Engineer: The target is NrdH-redoxin from Micromonospora: MTAKNLSHHDALVVYGTGWCPDVRRSRALLDRAGIAYTYVDLDEDEAATELVRRLQRGRRRIPTLLWPDGSLLVEPTDDQLRAHLNSCGDIGTRR

The starting design is a 92-residue minibinder: MTVREFFRAIARETRRRLGLSPDWREEREEVRFRGRRVRALHIVSPDGRRHFRFLAEADGDEVVLALEAQASGVSDEEERILEEIFRRVAAQ

Predicted complex (target, then binder):
Amino acid sequence: MTAKNLSHHDALVVYGTGWCPDVRRSRALLDRAGIAYTYVDLDEDEAATELVRRLQRGRRRIPTLLWPDGSLLVEPTDDQLRAHLNSCGDIGTRR
Amino acid sequence: MTVREFFRAIARETRRRLGLSPDWREEREEVRFRGRRVRALHIVSPDGRRHFRFLAEADGDEVVLALEAQASGVSDEEERILEEIFRRVAAQ
């Protein structure tokens, strides 16, 4: 599932778990902004957990947001996430 | 060791080592983890910004495997302390 979604250029992936308030907050921001993303639940996906560890030198901090261009945010504040979205030219809404 | 004894020890040590005030909440539930139902202890700050989760697999009421200690909203040092507590209690 995760790899299929990544191969579609569709394209922001959010890694997290439902227990984490920061994950819920970042997802709410993305939803309000109309940004499409794939959500990957690390409780259900061991391979994705290992990918997140590789991205973070062994840590598993969440949320982890990965764009197709390789840019990465780890545990962003809402302001950091908004700034990143603005720099990506997200003038348009969701797809 | 029973799940109740295990999680009680985890909570006691976590509160002691990190100096948690009494108004931090403890919640217990069963969650789905890697296709299995496992037992979870959550320890959550009053504002919800700091959250610890400890996972254990049980056969009936007996802990058979201490799976994972997880944290959100914490420093790297706090996360290391939580992992140490988890491993030490699991070794008892």

How does it sit?

Analyst: The binder's sheet gathers His51, Arg53, Gln70 and Ser72 around the target's Trp19. Its Phe33, Arg34 and Arg53 engage target Asp43, while its Glu68, Asp76 and Glu79 form salt bridges with a basic target loop, Arg59 to Arg61. All structures and outcomes here are computed, and none has been measured.

Engineer: Binder Arg34 hydrogen-bonds to target Thr49 and the backbone of Leu42 and Asp43, and rests against Glu46. Does R34H bind less well than the start?

Analyst: No, it is predicted to bind just as well. Histidine keeps the backbone bonds, which suggests the lost bond to target Thr49 is dispensable. The start remains our baseline, the best design so far.

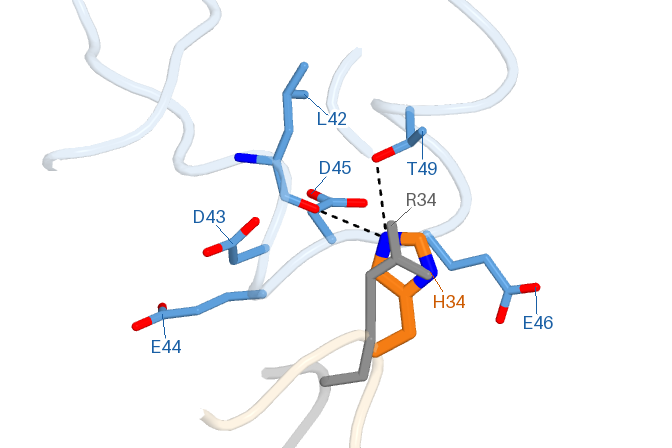
R34H beside target Leu42, Asp43, Glu46 and Thr49, with the old side chain gray, the new one orange and target residues blue. Throughout, dashed lines are the polar contacts of just the one model drawn; the text counts only contacts that most of the models share.

Engineer: Binder Arg53 lies against target Trp19 and pairs with Asp43. Is R53Y stronger or weaker?

Analyst: Weaker in the prediction, with no reliable pose. Tyrosine cannot supply the salt bridge, which may be part of the cost.

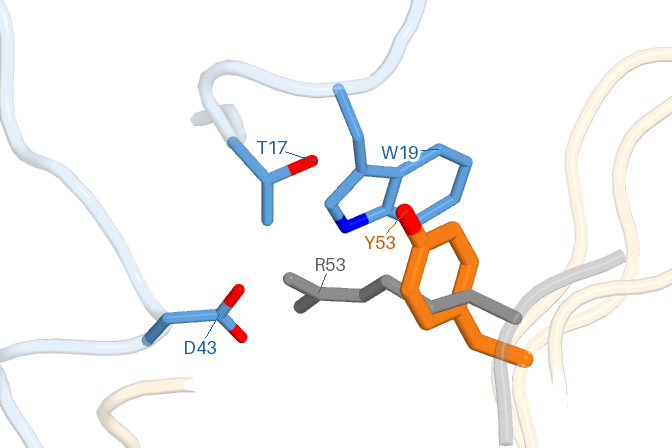
R53Y with target Thr17, Trp19 and Asp43.

Engineer: Binder Arg50, in a loop, has no lasting target contact. Is R50P enhancing, neutral or detrimental?

Analyst: Enhancing, as modelled, so it joins the baseline. Proline makes no steady contact either, but binder Arg49 gains packing and a salt bridge with target Asp22, and binder Ala69 gains a backbone hydrogen bond to target Arg60. Proline may stiffen the loop in a useful shape.

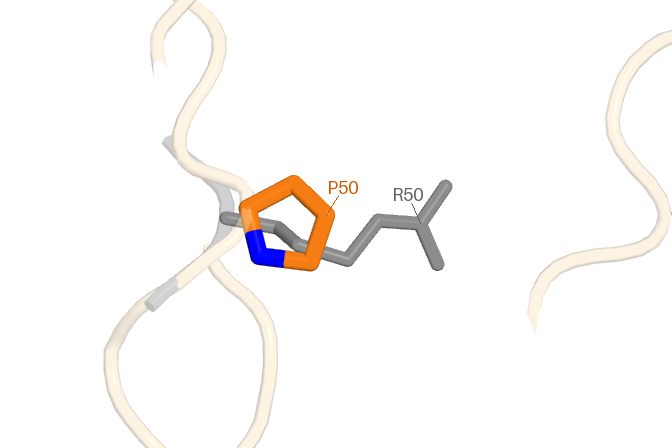
R50P, with no target residue near enough to draw.

Engineer: In the binder's strands, Arg32 grazes target Asp43 and Glu44, His51 leans on target Trp19, and Ala71 just reaches that ring. Does R32L/H51Y/A71R improve the design?

Analyst: It appears not; predicted binding worsens. Binder Tyr51 adds contact with target Pro21, and binder Arg71 makes backbone bonds to target Arg60 and Ile62. However, Arg71 brings like charge close to Arg60, and binder Ser72 leaves Trp19. Either could hurt, but no substitution can be singled out.

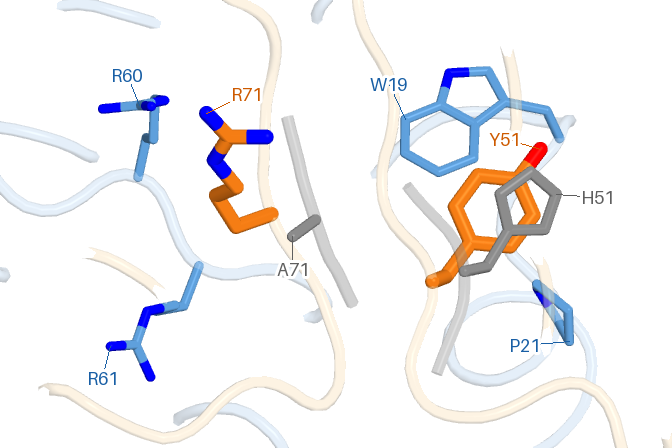
H51Y and A71R with target Trp19, Pro21, Arg60 and Arg61.

Engineer: Given how lightly binder Arg32 touches target Asp43 and Glu44, should I prioritize R32K?

Analyst: No particular reason; computed binding is unchanged. Lysine keeps both the charge and the marginal contacts.

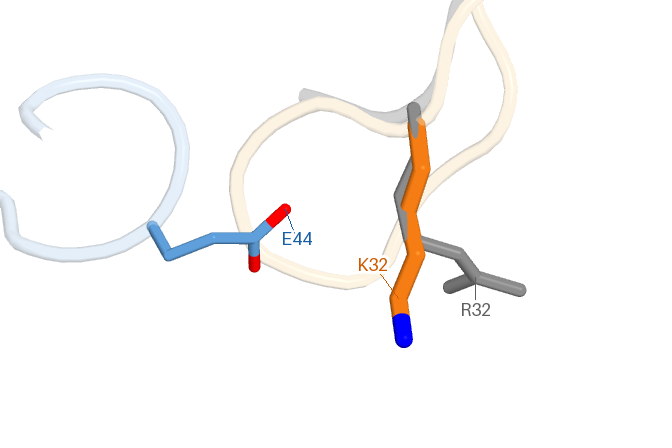
R32K near target Glu44.

Engineer: Asp76, on the binder's second helix, lies against target Arg59 and forms salt bridges with it and Arg61. Gain, loss or no change from D76W?

Analyst: No change is predicted. Tryptophan still lies against Arg59 without the salt bridges, so either they contribute little or the large ring compensates.

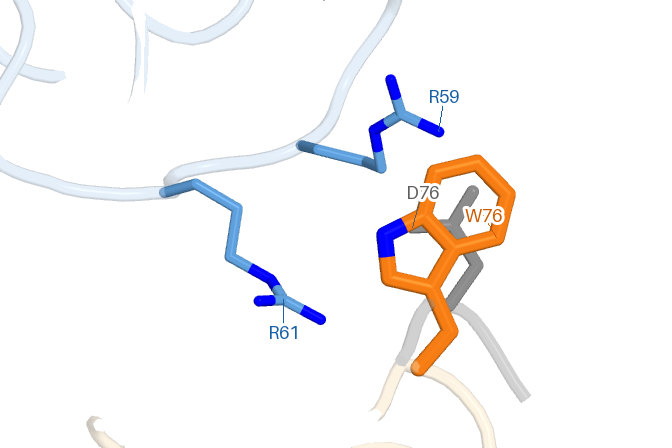
D76W with target Arg59 and Arg61.

Engineer: Back to binder Arg34 and its bonds to target Leu42, Asp43 and Thr49. Does R34L bind less well than the baseline?

Analyst: No, just as well in the model. Leucine keeps the backbone bond to target Asp43 and nestles against Glu44, Asp45 and Glu46. That packing may offset the lost hydrogen bonds, including binder Ala69's to target Arg60.

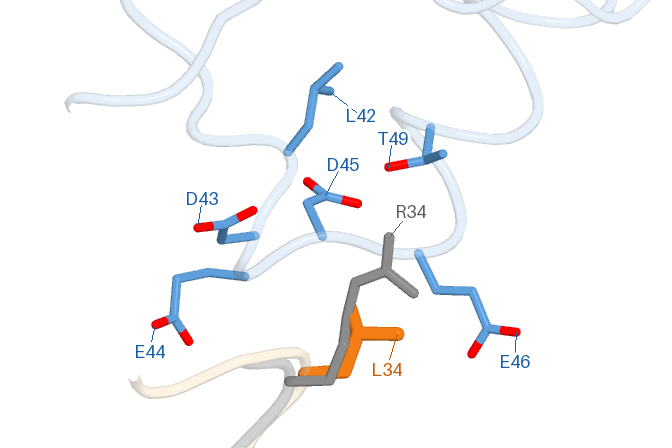
R34L beside target Leu42 through Glu46, and Thr49.

Engineer: Binder Ala71 skims target Trp19, binder Gly73 skims target Asp22 and Glu75, and binder Phe86 has no steady target contact. Is A71S/G73S/F86Q stronger or weaker?

Analyst: Far weaker by prediction, with no dependable pose to explain why. Losing a helix phenylalanine might disturb the core, or the loop might need glycine's flexibility.

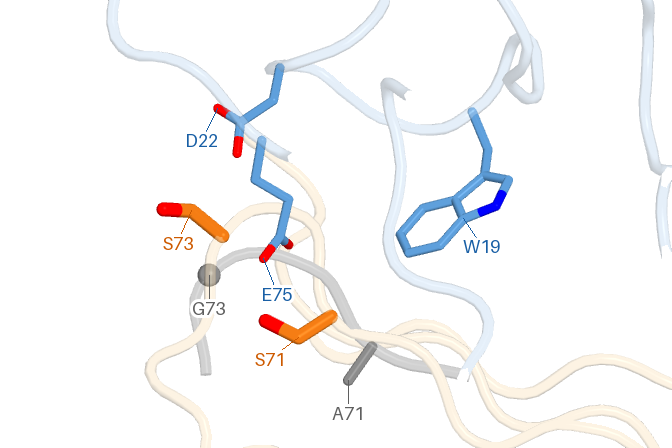
G73S and A71S with target Trp19, Asp22 and Glu75.

Engineer: Binder Arg34 holds the target's Asp43 region, and binder His42 brushes target Trp19. Binder Ser72 touches that ring and hydrogen-bonds to target Asp22. Is R34L/H42V/S72K an improvement?

Analyst: It appears not; expected binding falls sharply and the pose is uncertain. R34L alone is neutral, which points to the other substitutions or the combination. Lysine may be too long for the serine's place beside Trp19.

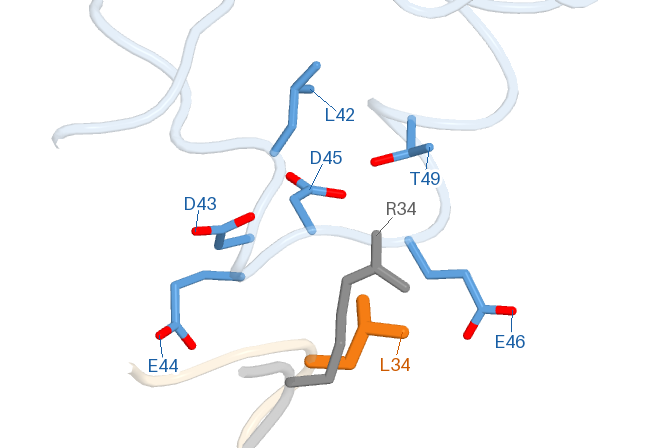
R34L with target Leu42, Asp43, Glu46 and Thr49.

Engineer: Binder Arg49 pairs with target Asp22 but sits near the like charge of target Arg25. Should I prioritize R49Q?

Analyst: No particular reason; predicted binding holds level. Glutamine touches target Pro21, binder Pro50 replaces His51 against target Trp19, and binder Gly35 gains a backbone bond to target Glu44. Losing an attraction and a repulsion together may roughly cancel.

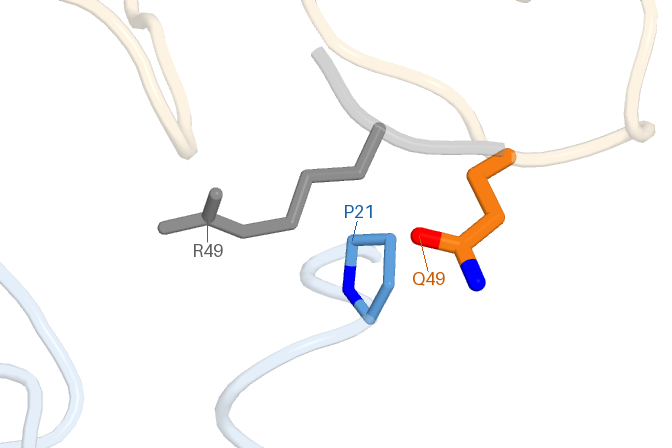
R49Q near target Pro21, with the old binder laid onto the new pose.

Engineer: Binder Arg32 again, at the fringe of target Asp43 and Glu44: gain, loss or no change from R32M?

Analyst: No change, as computed. Methionine only grazes Asp43, so charge here seems unimportant.

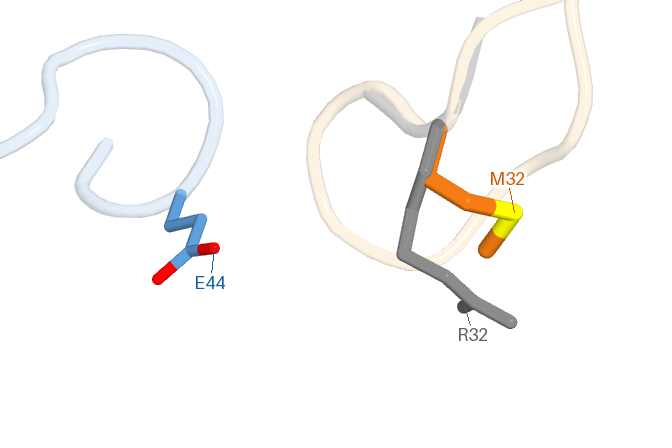
R32M near target Glu44.

Engineer: Binder Arg34 and Arg53 both engage target Asp43, and binder Arg49 pairs with target Asp22. Does R34Q/R49M/R53K bind less well?

Analyst: Yes, far less well in the prediction, and no trustworthy pose emerges. Binder positions 34 and 49 tolerate other substitutions, making Arg53 a suspect, but this design cannot separate them.

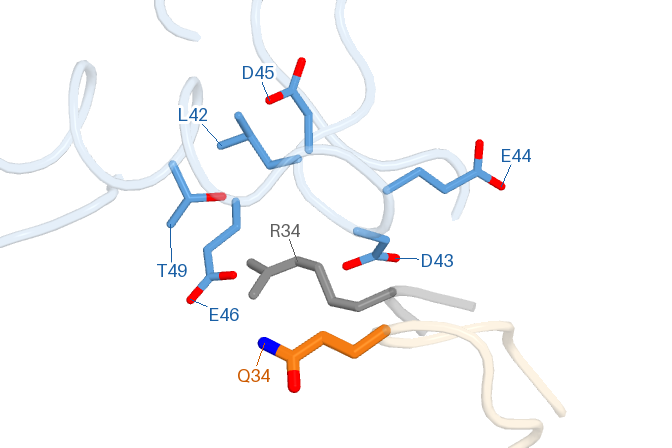
R34Q with target Leu42, Asp43, Glu46 and Thr49.

Engineer: Then take R53K alone, where the binder's arginine meets target Trp19 and Asp43. Stronger or weaker?

Analyst: Weaker, as modelled, though less severely than the triple substitution. Lysine keeps both contacts. Binder Ala69 loses its bond to target Arg60, while binder Gln70 gains contacts with target Asp43 and Arg60, so the contacts give no clear explanation. Since tyrosine also falls short, the site may favor arginine's combination of charge and a flat end group.

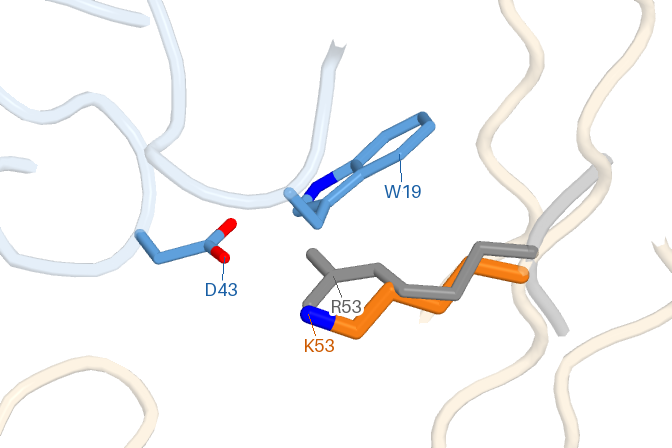
R53K with target Trp19 and Asp43.

Engineer: Gln70, on the binder's fourth strand, rests on target Trp19. How would you classify Q70N?

Analyst: Predicted to be enhancing, so the baseline becomes R50P/Q70N. Asparagine stays against Trp19, and the only addition is binder Glu68 nearing the like charge of target Asp43, which doesn't explain a gain. The shorter side chain may simply fit better.

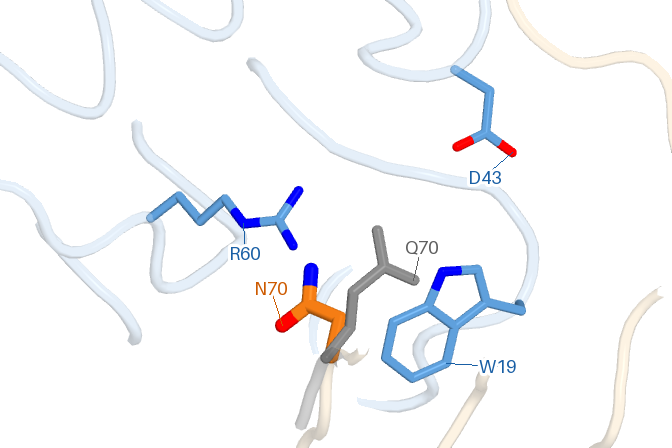
Q70N with target Trp19, Asp43 and Arg60.

Engineer: The binder's Thr14, in the first helix, and its loop residues Pro50 and Asp61 all lack steady target contacts. Does T14V/P50D/D61R improve it?

Analyst: It appears not; modelled binding is much worse. The new residues make no steady contact either, and binder Arg49 loses its packing against target Asp22. That fits a loop-shaping role for proline, though the other substitutions may contribute.

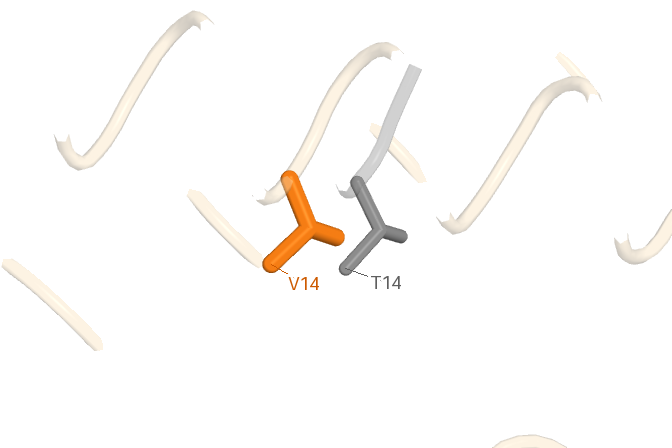
T14V, with no target residue near enough to draw.

Engineer: Phe33, on the binder's first strand, presses against target Asp43. Should I prioritize F33N?

Analyst: No, deprioritize it; predicted binding drops steeply. Asparagine hydrogen-bonds to Asp43, but the pose shifts and binder Arg34 loses its bond to the backbone of target Leu42. The ring's bulk probably helps seat this edge.

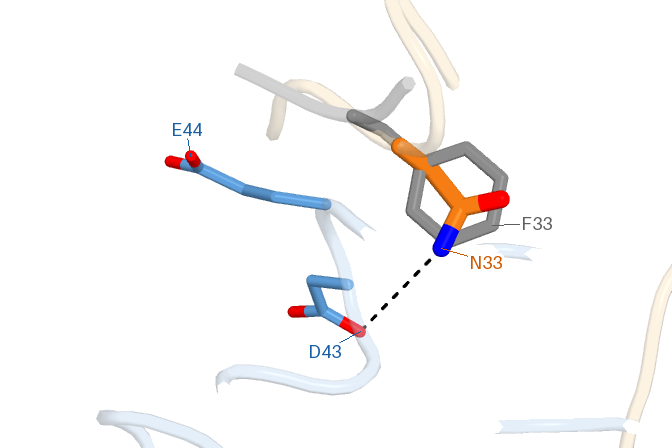
F33N with target Asp43 and Glu44.

Engineer: Binder Glu68 pairs with target Arg60, binder Asp76 pairs with target Arg59 and Arg61, and binder Glu83 has no stable target contact. Gain, loss or no change from E68D/D76K/E83L?

Analyst: A predicted gain, and all three enter the baseline. In the binder, Asp68 keeps its salt bridge, Lys76 lies against target Arg59 without one, and Leu83 stays off the interface. The contacts don't account for the improvement, and no substitution can take sole credit.

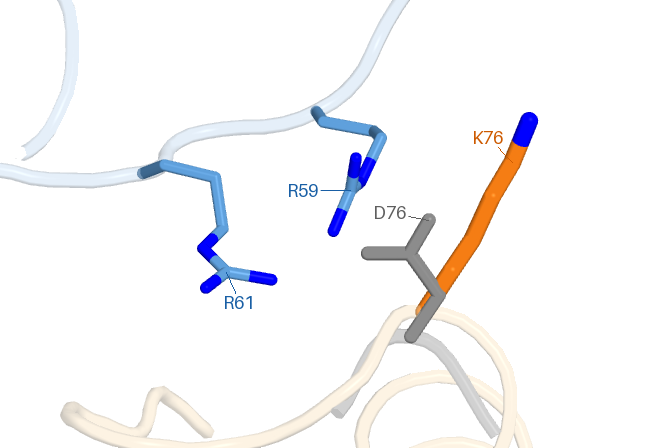
D76K with target Arg59 and Arg61.

Engineer: Which design is best overall?

Analyst: R50P/E68D/Q70N/D76K/E83L, which has a confidently modelled interface and is predicted to bind far better than the start: MTVREFFRAIARETRRRLGLSPDWREEREEVRFRGRRVRALHIVSPDGRPHFRFLAEADGDEVVLALDANASGVSKEEERILLEIFRRVAAQ

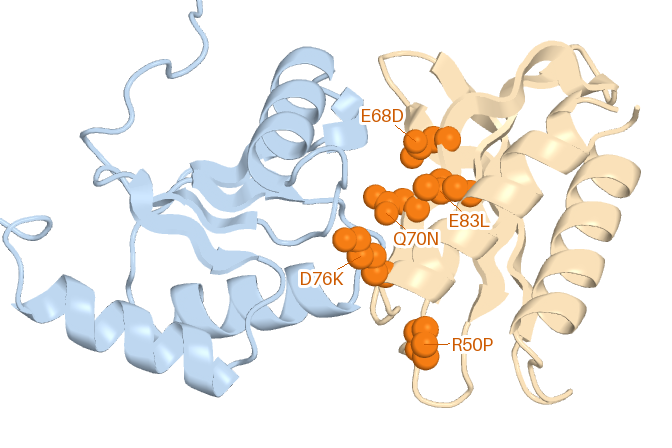
The final complex, with the target pale blue, the binder pale orange and side chains that differ from the start as orange spheres.

Engineer: What does this target want from a binder?

Analyst: The predictions favor surrounding target Trp19, here with binder His42, His51, Arg53, Asn70 and Ser72. Position 53 does best as arginine, which also pairs with target Asp43. Short polar side chains suit 70 and 72, where they hydrogen-bond to the backbone of target Arg60 and to Asp22, respectively. The binder also fares better with phenylalanine at 33, against Asp43, and proline in the loop at 50.

At the target's basic loop, the best design keeps acids at binder positions 68 and 79, while 76 needs no negative charge. Binder positions 32, 34 and 49 accept the single substitutions tried, with 34 keeping its backbone bond to Asp43. The predictions argue against replacing binder Arg53 or Phe33 and, less certainly because those substitutions come in groups, against removing Pro50 or Phe86 or enlarging residues 71 to 73.